Interviewer: The target is a putative aconitase subunit from Thermogladius.

Target sequence: MRERVRVLVDGDCRAPLRVYNDYISFFGEVDPAAGTLRSVGEQIAGVALAFRGGRGSTVGSYVIYALKYYGREPSCMLVEEPEPIIITGCIMADIPLFQVRKGFLEEVGSKRAVLVHEKGRDYIELHFE

Starting minibinder: SKEKMILFYQVLDELGILHGIVAEKMKLSPGERKELLKIMLGKVRRVFPEEYDIWEREVVLNN

Computed backbone of the complex, before any changes:
């Protein structure tokens, strides 16, 4: 499946898709040293992390930066609702960031997929398993 | 566009906050703080090249 995206921070990505159909407070819910999203007990290191957007934390950019510092960052991130905190964190951490259309997370749901993106394209590919 | 320029300014604001946090947490010297800021601004320039050039001409170079 090929899905058009708005590229906010470009870069290659080939990683298992992990969908979290909610907002993430990076300060409140992410342990950057462990690479975990505490609210669901899931590893986010090395995945293509798809979520609605950021919420709540004024230091969310720092947590994203710290994920990179500890080598626990997602391979890329997909958001329905981008905002400056997430964008800044991804810029500084060199994490590719794409905006997906509203309803993308619900449509993909819990399906297992590998995300592929080549730098310079305006789309991602989803390879369902 | 006007929308992308607004986003650029918001990203610059967040960069300043992040720079301060990282500099404090890592106990950077004044020289290290300047070098980190140059690196961070360079990263923003790669993502917002046109907006950065406008900002640099209107704000940085006129001061």
């Amino acid at each position: 499946m090929r899905e058009r995206v708005r590229v906010l921070v470009d870069g290659d990505c080939r990683a298992p898709l992990r969908v979290y159909n909610d907002y993430i407070s990076f300060f409140g819910e992410v342990d950057p040293a462990a690479g975990t999203l505490r609210s669901v007990g899931e590893q986010i290191a090395g995945v293509a992390l798809a979520f609605r957007g950021g919420r709540g934390s004024t230091v969310g950019s720092y947590v994203i930066y710290a994920l990179k510092y500890y080598g626990r960052e997602p391979s890329c991130m997909l958001v329905e609702e981008p905002e400056p905190i997430i964008i800044t964190g991804c810029i500084m951490a060199d994490i590719p960031l794409f905006q997906v259309r509203k309803g993308f997370l619900e449509e993909v749901g819990s399906k297992r997929a590998v995300l592929v993106h080549e730098k310079g394209r305006d789309y991602i590919e989803l390879h369902f398993e | 566009s006007k929308e992308k320029m607004i986003l650029f300014y918001q990203v610059l604001d967040e960069l300043g906050i992040l720079h301060g946090i990282v500099a404090e947490k890592m106990k950077l010297s004044p020289g290290e703080r300047k070098e980190l800021l140059k690196i961070m601004l360079g990263k923003v320039r790669r993502v917002f090249p046109e907006e950065y050039d406008i900002w640099e001409r209107e704000v940085v170079l006129n001061n």

Designer: All structures and binding outcomes here are computed predictions, not measurements.

Interviewer: The first step changes the binder's E to Q at position 14, I to R at position 21 and W to Y at position 55. What happens?

Designer: The modelled interface deteriorates. In the binder's first helix, Q14 gains hydrogen bonds to the target's S61 and T58 backbone but leaves P84. R21 trades target Y62 for V59, and binder K25 also loses Y62. Position 55 makes no lasting contact either way. Losing cover on Y62 may outweigh the new bonds.

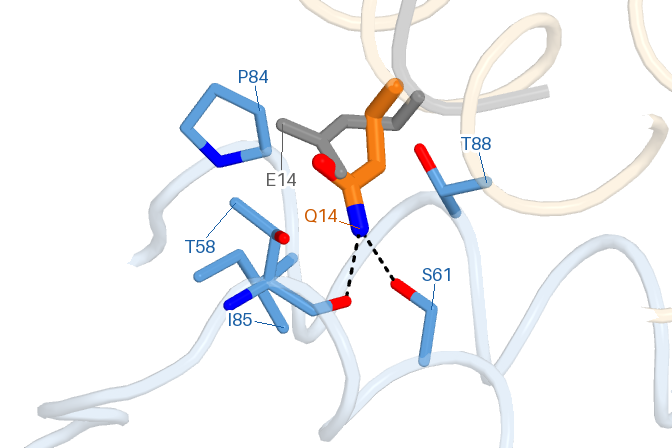
E14Q near target T58, S61, P84, I85 and T88, with the old side chain gray, the new one orange and target residues blue. Only one of the repeated predictions is pictured each time, with dashes for its possible hydrogen bonds; the text follows the consensus of the predictions, so the two can differ.

Interviewer: What about E to Y at position 14, alone?

Designer: The calculation strongly disfavors it. Y14 keeps the glutamate's contacts with target P84, I85 and T88 and adds T58, but binder L15 loses target M92. The ring may fit awkwardly in this setting.

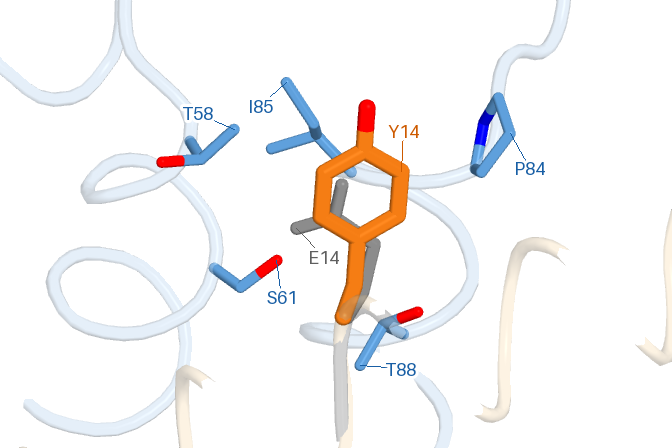
E14Y beside target T58, S61, P84, I85 and T88.

Interviewer: And M to Y at position 26?

Designer: That is predicted to be harmful. M26, in the first helix, has no steady target contact, and tyrosine only grazes the target's Y69. The contacts don't explain the decline.

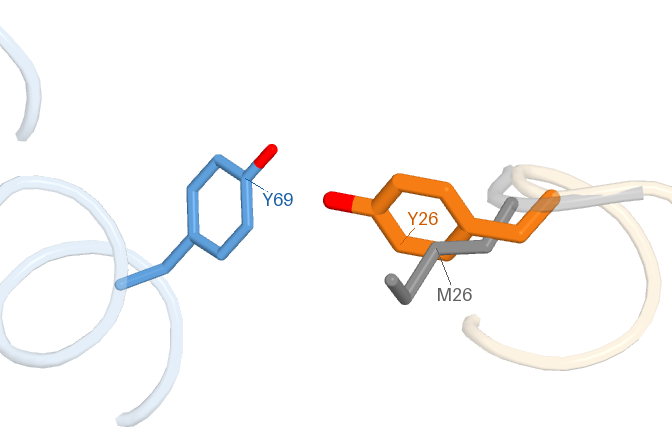
M26Y with target Y69.

Interviewer: Next come L to I at position 18, I to L at position 21 and M to I at position 40.

Designer: That design is much less likely to bind, by the model, which cannot place it reliably. In the parent, still the starting design, L18 rests on target S61, Y62 and M92, I21 on Y62, and the second helix's M40 on M92. All stay hydrophobic, so shape may matter, though no single mutation can be blamed.

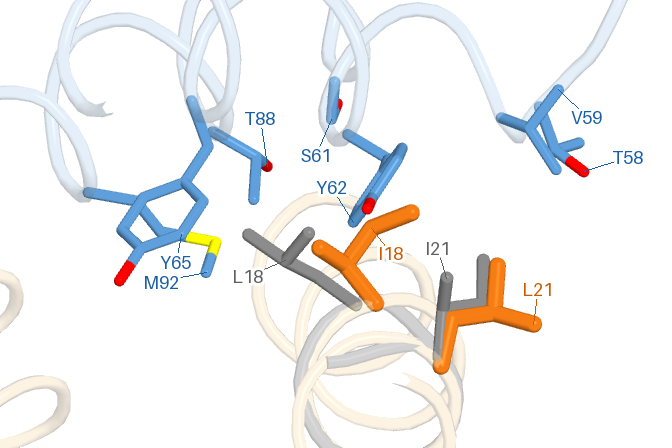
L18I and I21L near target S61, Y62 and M92.

Interviewer: How about V to L at position 11, K to R at position 43 and F to L at position 48?

Designer: The modelled interface deteriorates sharply, leaving no dependable arrangement. The parent's V11 touches target I87, K43 lies against I91 and M92 while pairing with D94, and the loop residue F48 brushes I91. Arginine keeps the charge, but that doesn't protect this combination.

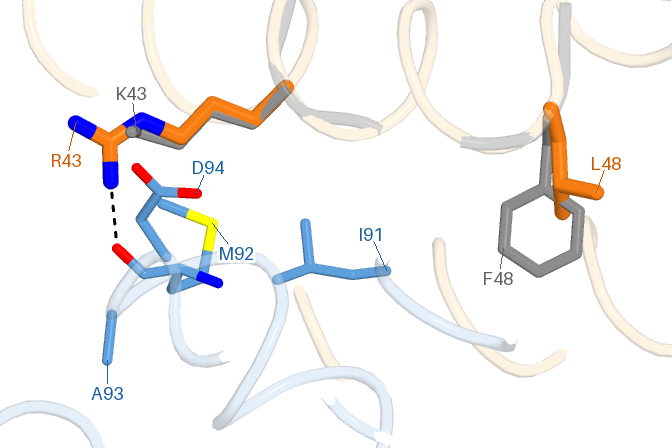
K43R and F48L near target I91, M92 and D94.

Interviewer: K to L at position 25?

Designer: It is predicted to be very harmful, and the binder's placement becomes uncertain. The parent's K25 lies against target Y62. Lysine's long, flexible chain may cover that ring while keeping its charge in water, which leucine cannot imitate.

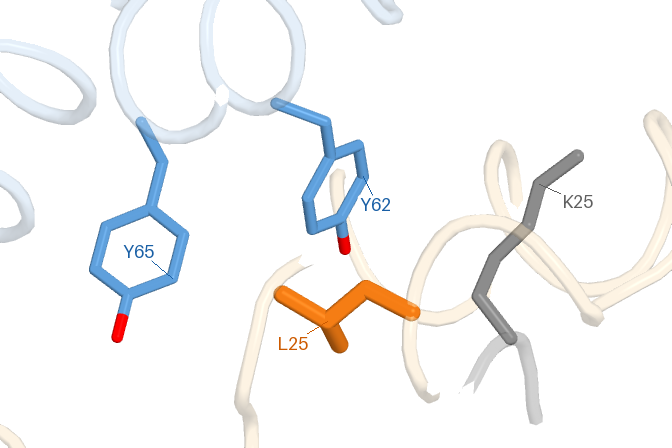
K25L beside target Y62 and Y65.

Interviewer: Take Q to R at position 10 with K to M at position 43.

Designer: The pair is heavily disfavored by the calculation, with no convincing bound position. The parent's Q10 touches target P84. Methionine cannot form K43's salt bridge with target D94, a plausible cost, but the two mutations aren't separated.

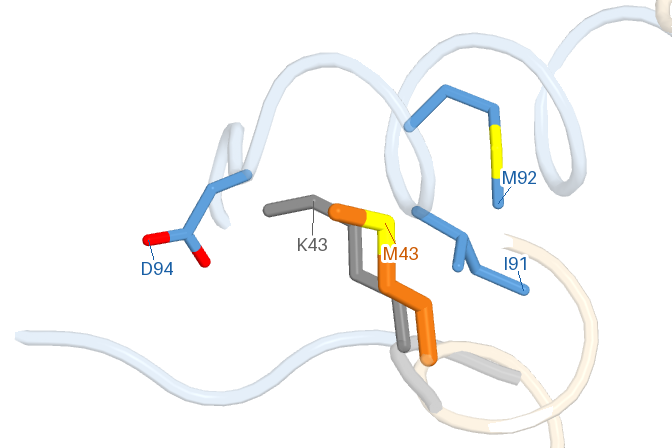
K43M near target I91, M92 and D94.

Interviewer: What does L to F at position 7 do?

Designer: By the model, binding becomes far less likely. F7, early in the first helix, keeps leucine's contact with target I87 and adds R6, which also forms a salt bridge with binder E3. But binder L15 loses target M92, so the larger ring may shift the helix.

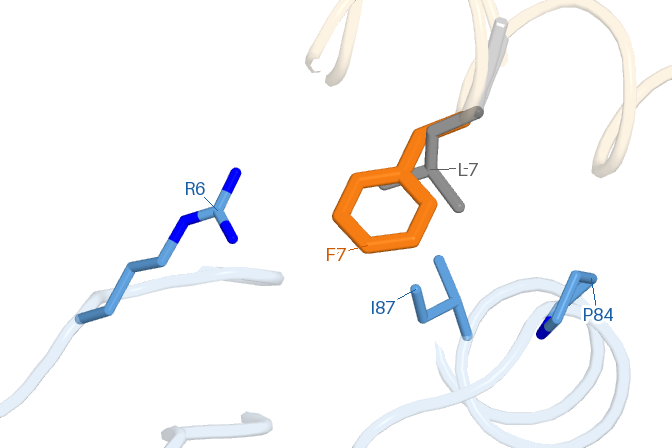
L7F with target R6, P84 and I87.

Interviewer: And I to Y at position 21?

Designer: The modelled interface improves. Isoleucine touches target Y62, whereas tyrosine spans both Y62 and V59, although binder K25 loses Y62. A broad aromatic face seems to suit this patch. This design becomes the parent.

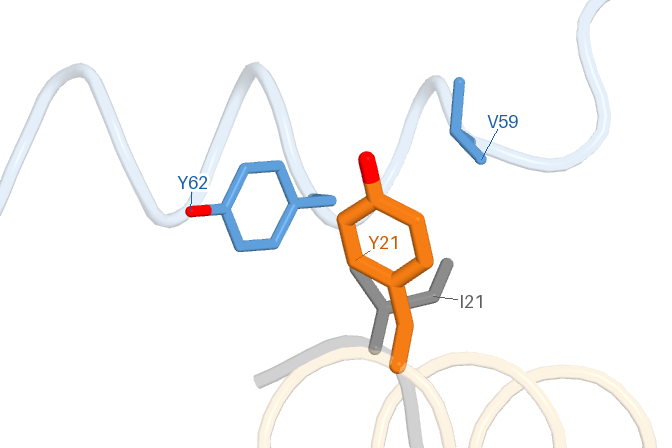
I21Y beside target V59 and Y62.

Interviewer: Now E to Y at position 14, G to P at position 16 and M to Y at position 26, together?

Designer: The calculation favors them, and all three carry forward. Y14 keeps the glutamate's contacts and adds packing and hydrogen bonds at target S61 and T58, the latter through its backbone. Y26 now packs against target Y62 and hydrogen bonds to it. Binder K25 regains Y62, and V47 and F48 engage target V9 and I91, while L15 and L18 lose M92 and V22 loses Y62.

Each tyrosine alone is predicted to harm the starting design, so context matters. P16 has no lasting target contact, but proline could bend the first helix and reposition them. Y21 may also contribute.

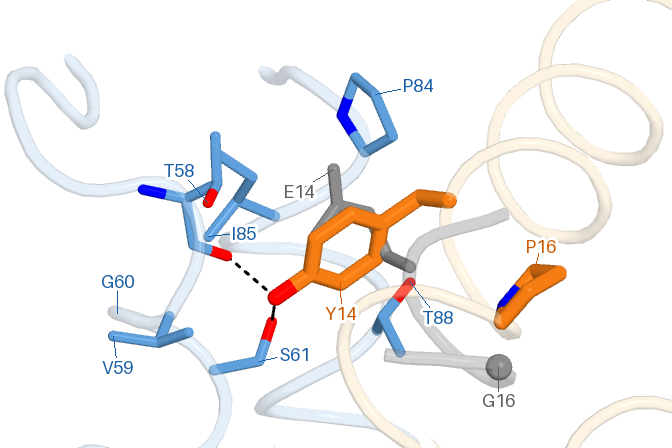
E14Y and G16P near target T58, S61, P84, I85 and T88.

Interviewer: What follows from L to M at position 28 and I to F at position 39?

Designer: They are predicted to be helpful, giving a new parent. Loop position 28 stays out of steady contact, and F39, in the second helix, just brushes target Y65, which isoleucine doesn't. Binder V11 gains target I91, and K43 recovers its salt bridge with D94. The benefit may be indirect, through the binder's own packing.

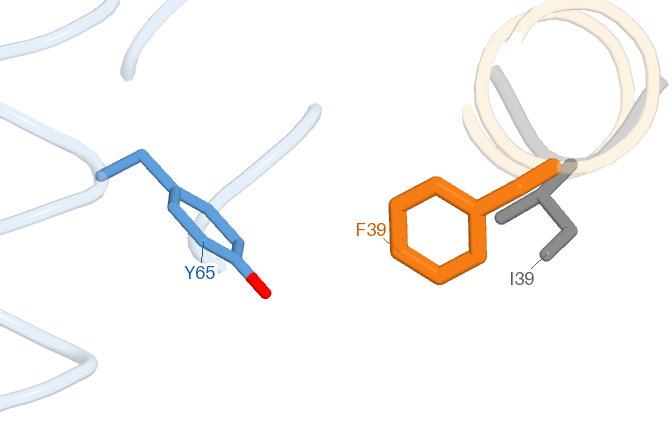
I39F with target Y65.

Interviewer: Consider L to H at position 15 with Y to V at position 21.

Designer: The modelled interface deteriorates badly, and no reliable complex emerges. The parent's L15 only skims target T88 and M92, while Y21 covers V59 and Y62. Valine probably cannot span that pair, though the more polar histidine could also be responsible.

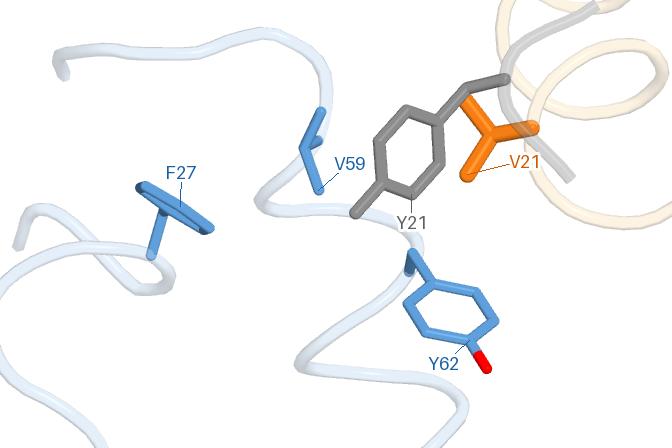
Y21V near target F27, V59 and Y62.

Interviewer: Y to Q at position 14?

Designer: This is less likely to bind, by the model. Q14 retains target P84 and T88 but loses T58, S61 and I85, along with the hydrogen bonds. Glutamine can make those bonds, as in the first step, but here it apparently lacks the reach.

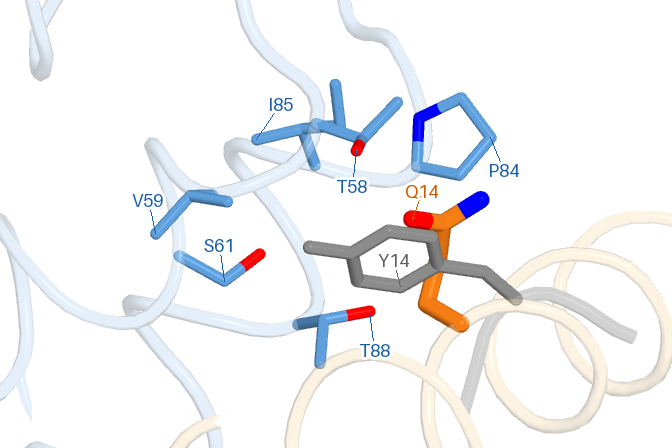
Y14Q among target T58, S61, P84, I85 and T88.

Interviewer: And M to I at position 40, alone?

Designer: The calculation disfavors it. Both side chains touch target M92, and binder F39 now does too, but V11 loses target I91. Branched isoleucine may settle less well than flexible methionine.

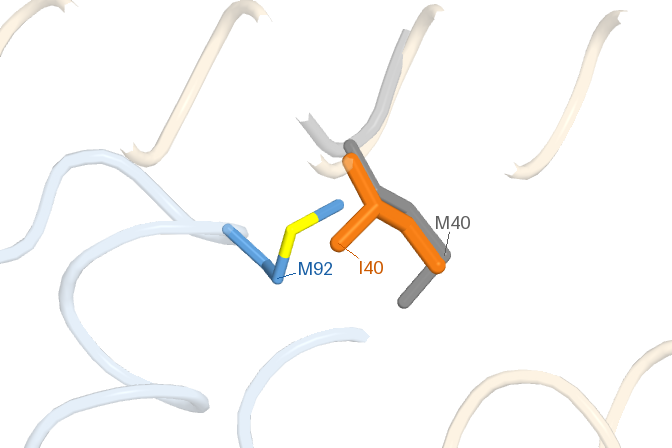
M40I beside target M92.

Interviewer: What about Y to L at position 14 and Y to A at position 26?

Designer: Together they are predicted to be severely harmful. L14 keeps most of tyrosine's packing but loses target S61 and cannot hydrogen bond through its side chain. A26 gives up target Y62. Binder L18 also leaves S61, and the return of L15 and L18 to target M92 and V22 to Y62 doesn't compensate. Hydrophobic contact alone seems insufficient.

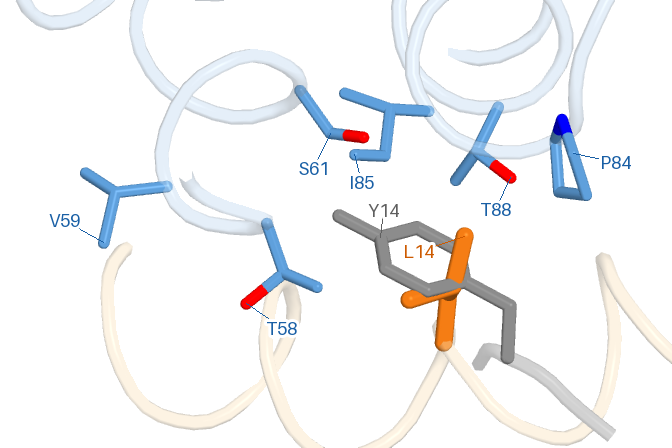
Y14L near target T58, S61, P84, I85 and T88.

Interviewer: And Y to E at position 14?

Designer: The modelled interface deteriorates greatly. Like glutamine, glutamate keeps only target P84 and T88. Its larger penalty may come from placing a charge against a fairly nonpolar surface. The starting residue no longer suits this parent.

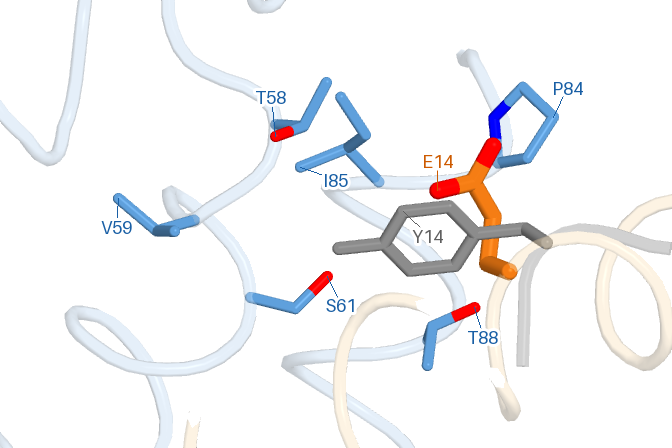
Y14E among target T58, S61, P84, I85 and T88.

Interviewer: Which design is best overall?

Designer: The standing parent, with Y14, P16, Y21, Y26, M28 and F39. It has a confidently modelled interface and is predicted to be far more likely to bind than the start.

Its sequence: SKEKMILFYQVLDYLPILHGYVAEKYKMSPGERKELLKFMLGKVRRVFPEEYDIWEREVVLNN

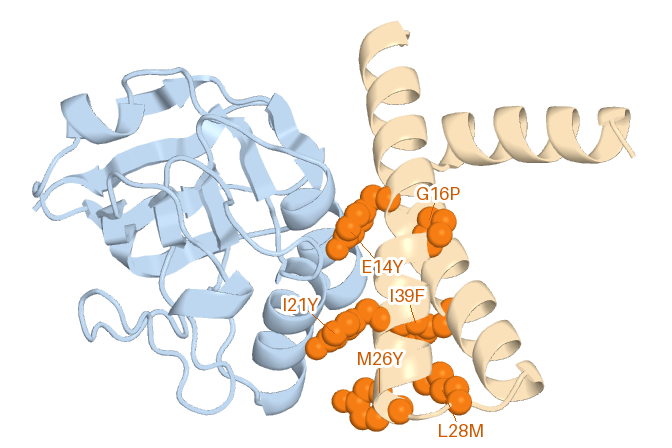
The whole final complex, with the target pale blue, the binder pale orange and side chains that differ from the start as orange spheres.

Interviewer: So what does this target want from a binder?

Designer: The predictions favor tyrosine at binder position 14, packing on target P84, I85 and T88 while hydrogen bonding to S61 and the T58 backbone, but only with the accompanying mutations. Around target Y62, they favor the binder's L18, a long lysine at 25 and tyrosines at 21 and 26, with Y21 also covering target V59.

Elsewhere, the best model uses the binder's hydrophobic V11, V47 and F48 against target I91, flexible M40 against M92, and positively charged K43 and R46 against D94.

The calculations argue against glutamine or glutamate at 14 once tyrosine fits there, leucine at 25 and isoleucine at 40, and, in the starting design, phenylalanine at 7. Similar-looking replacements can be costly, and a mutation disfavored alone may be favored in combination.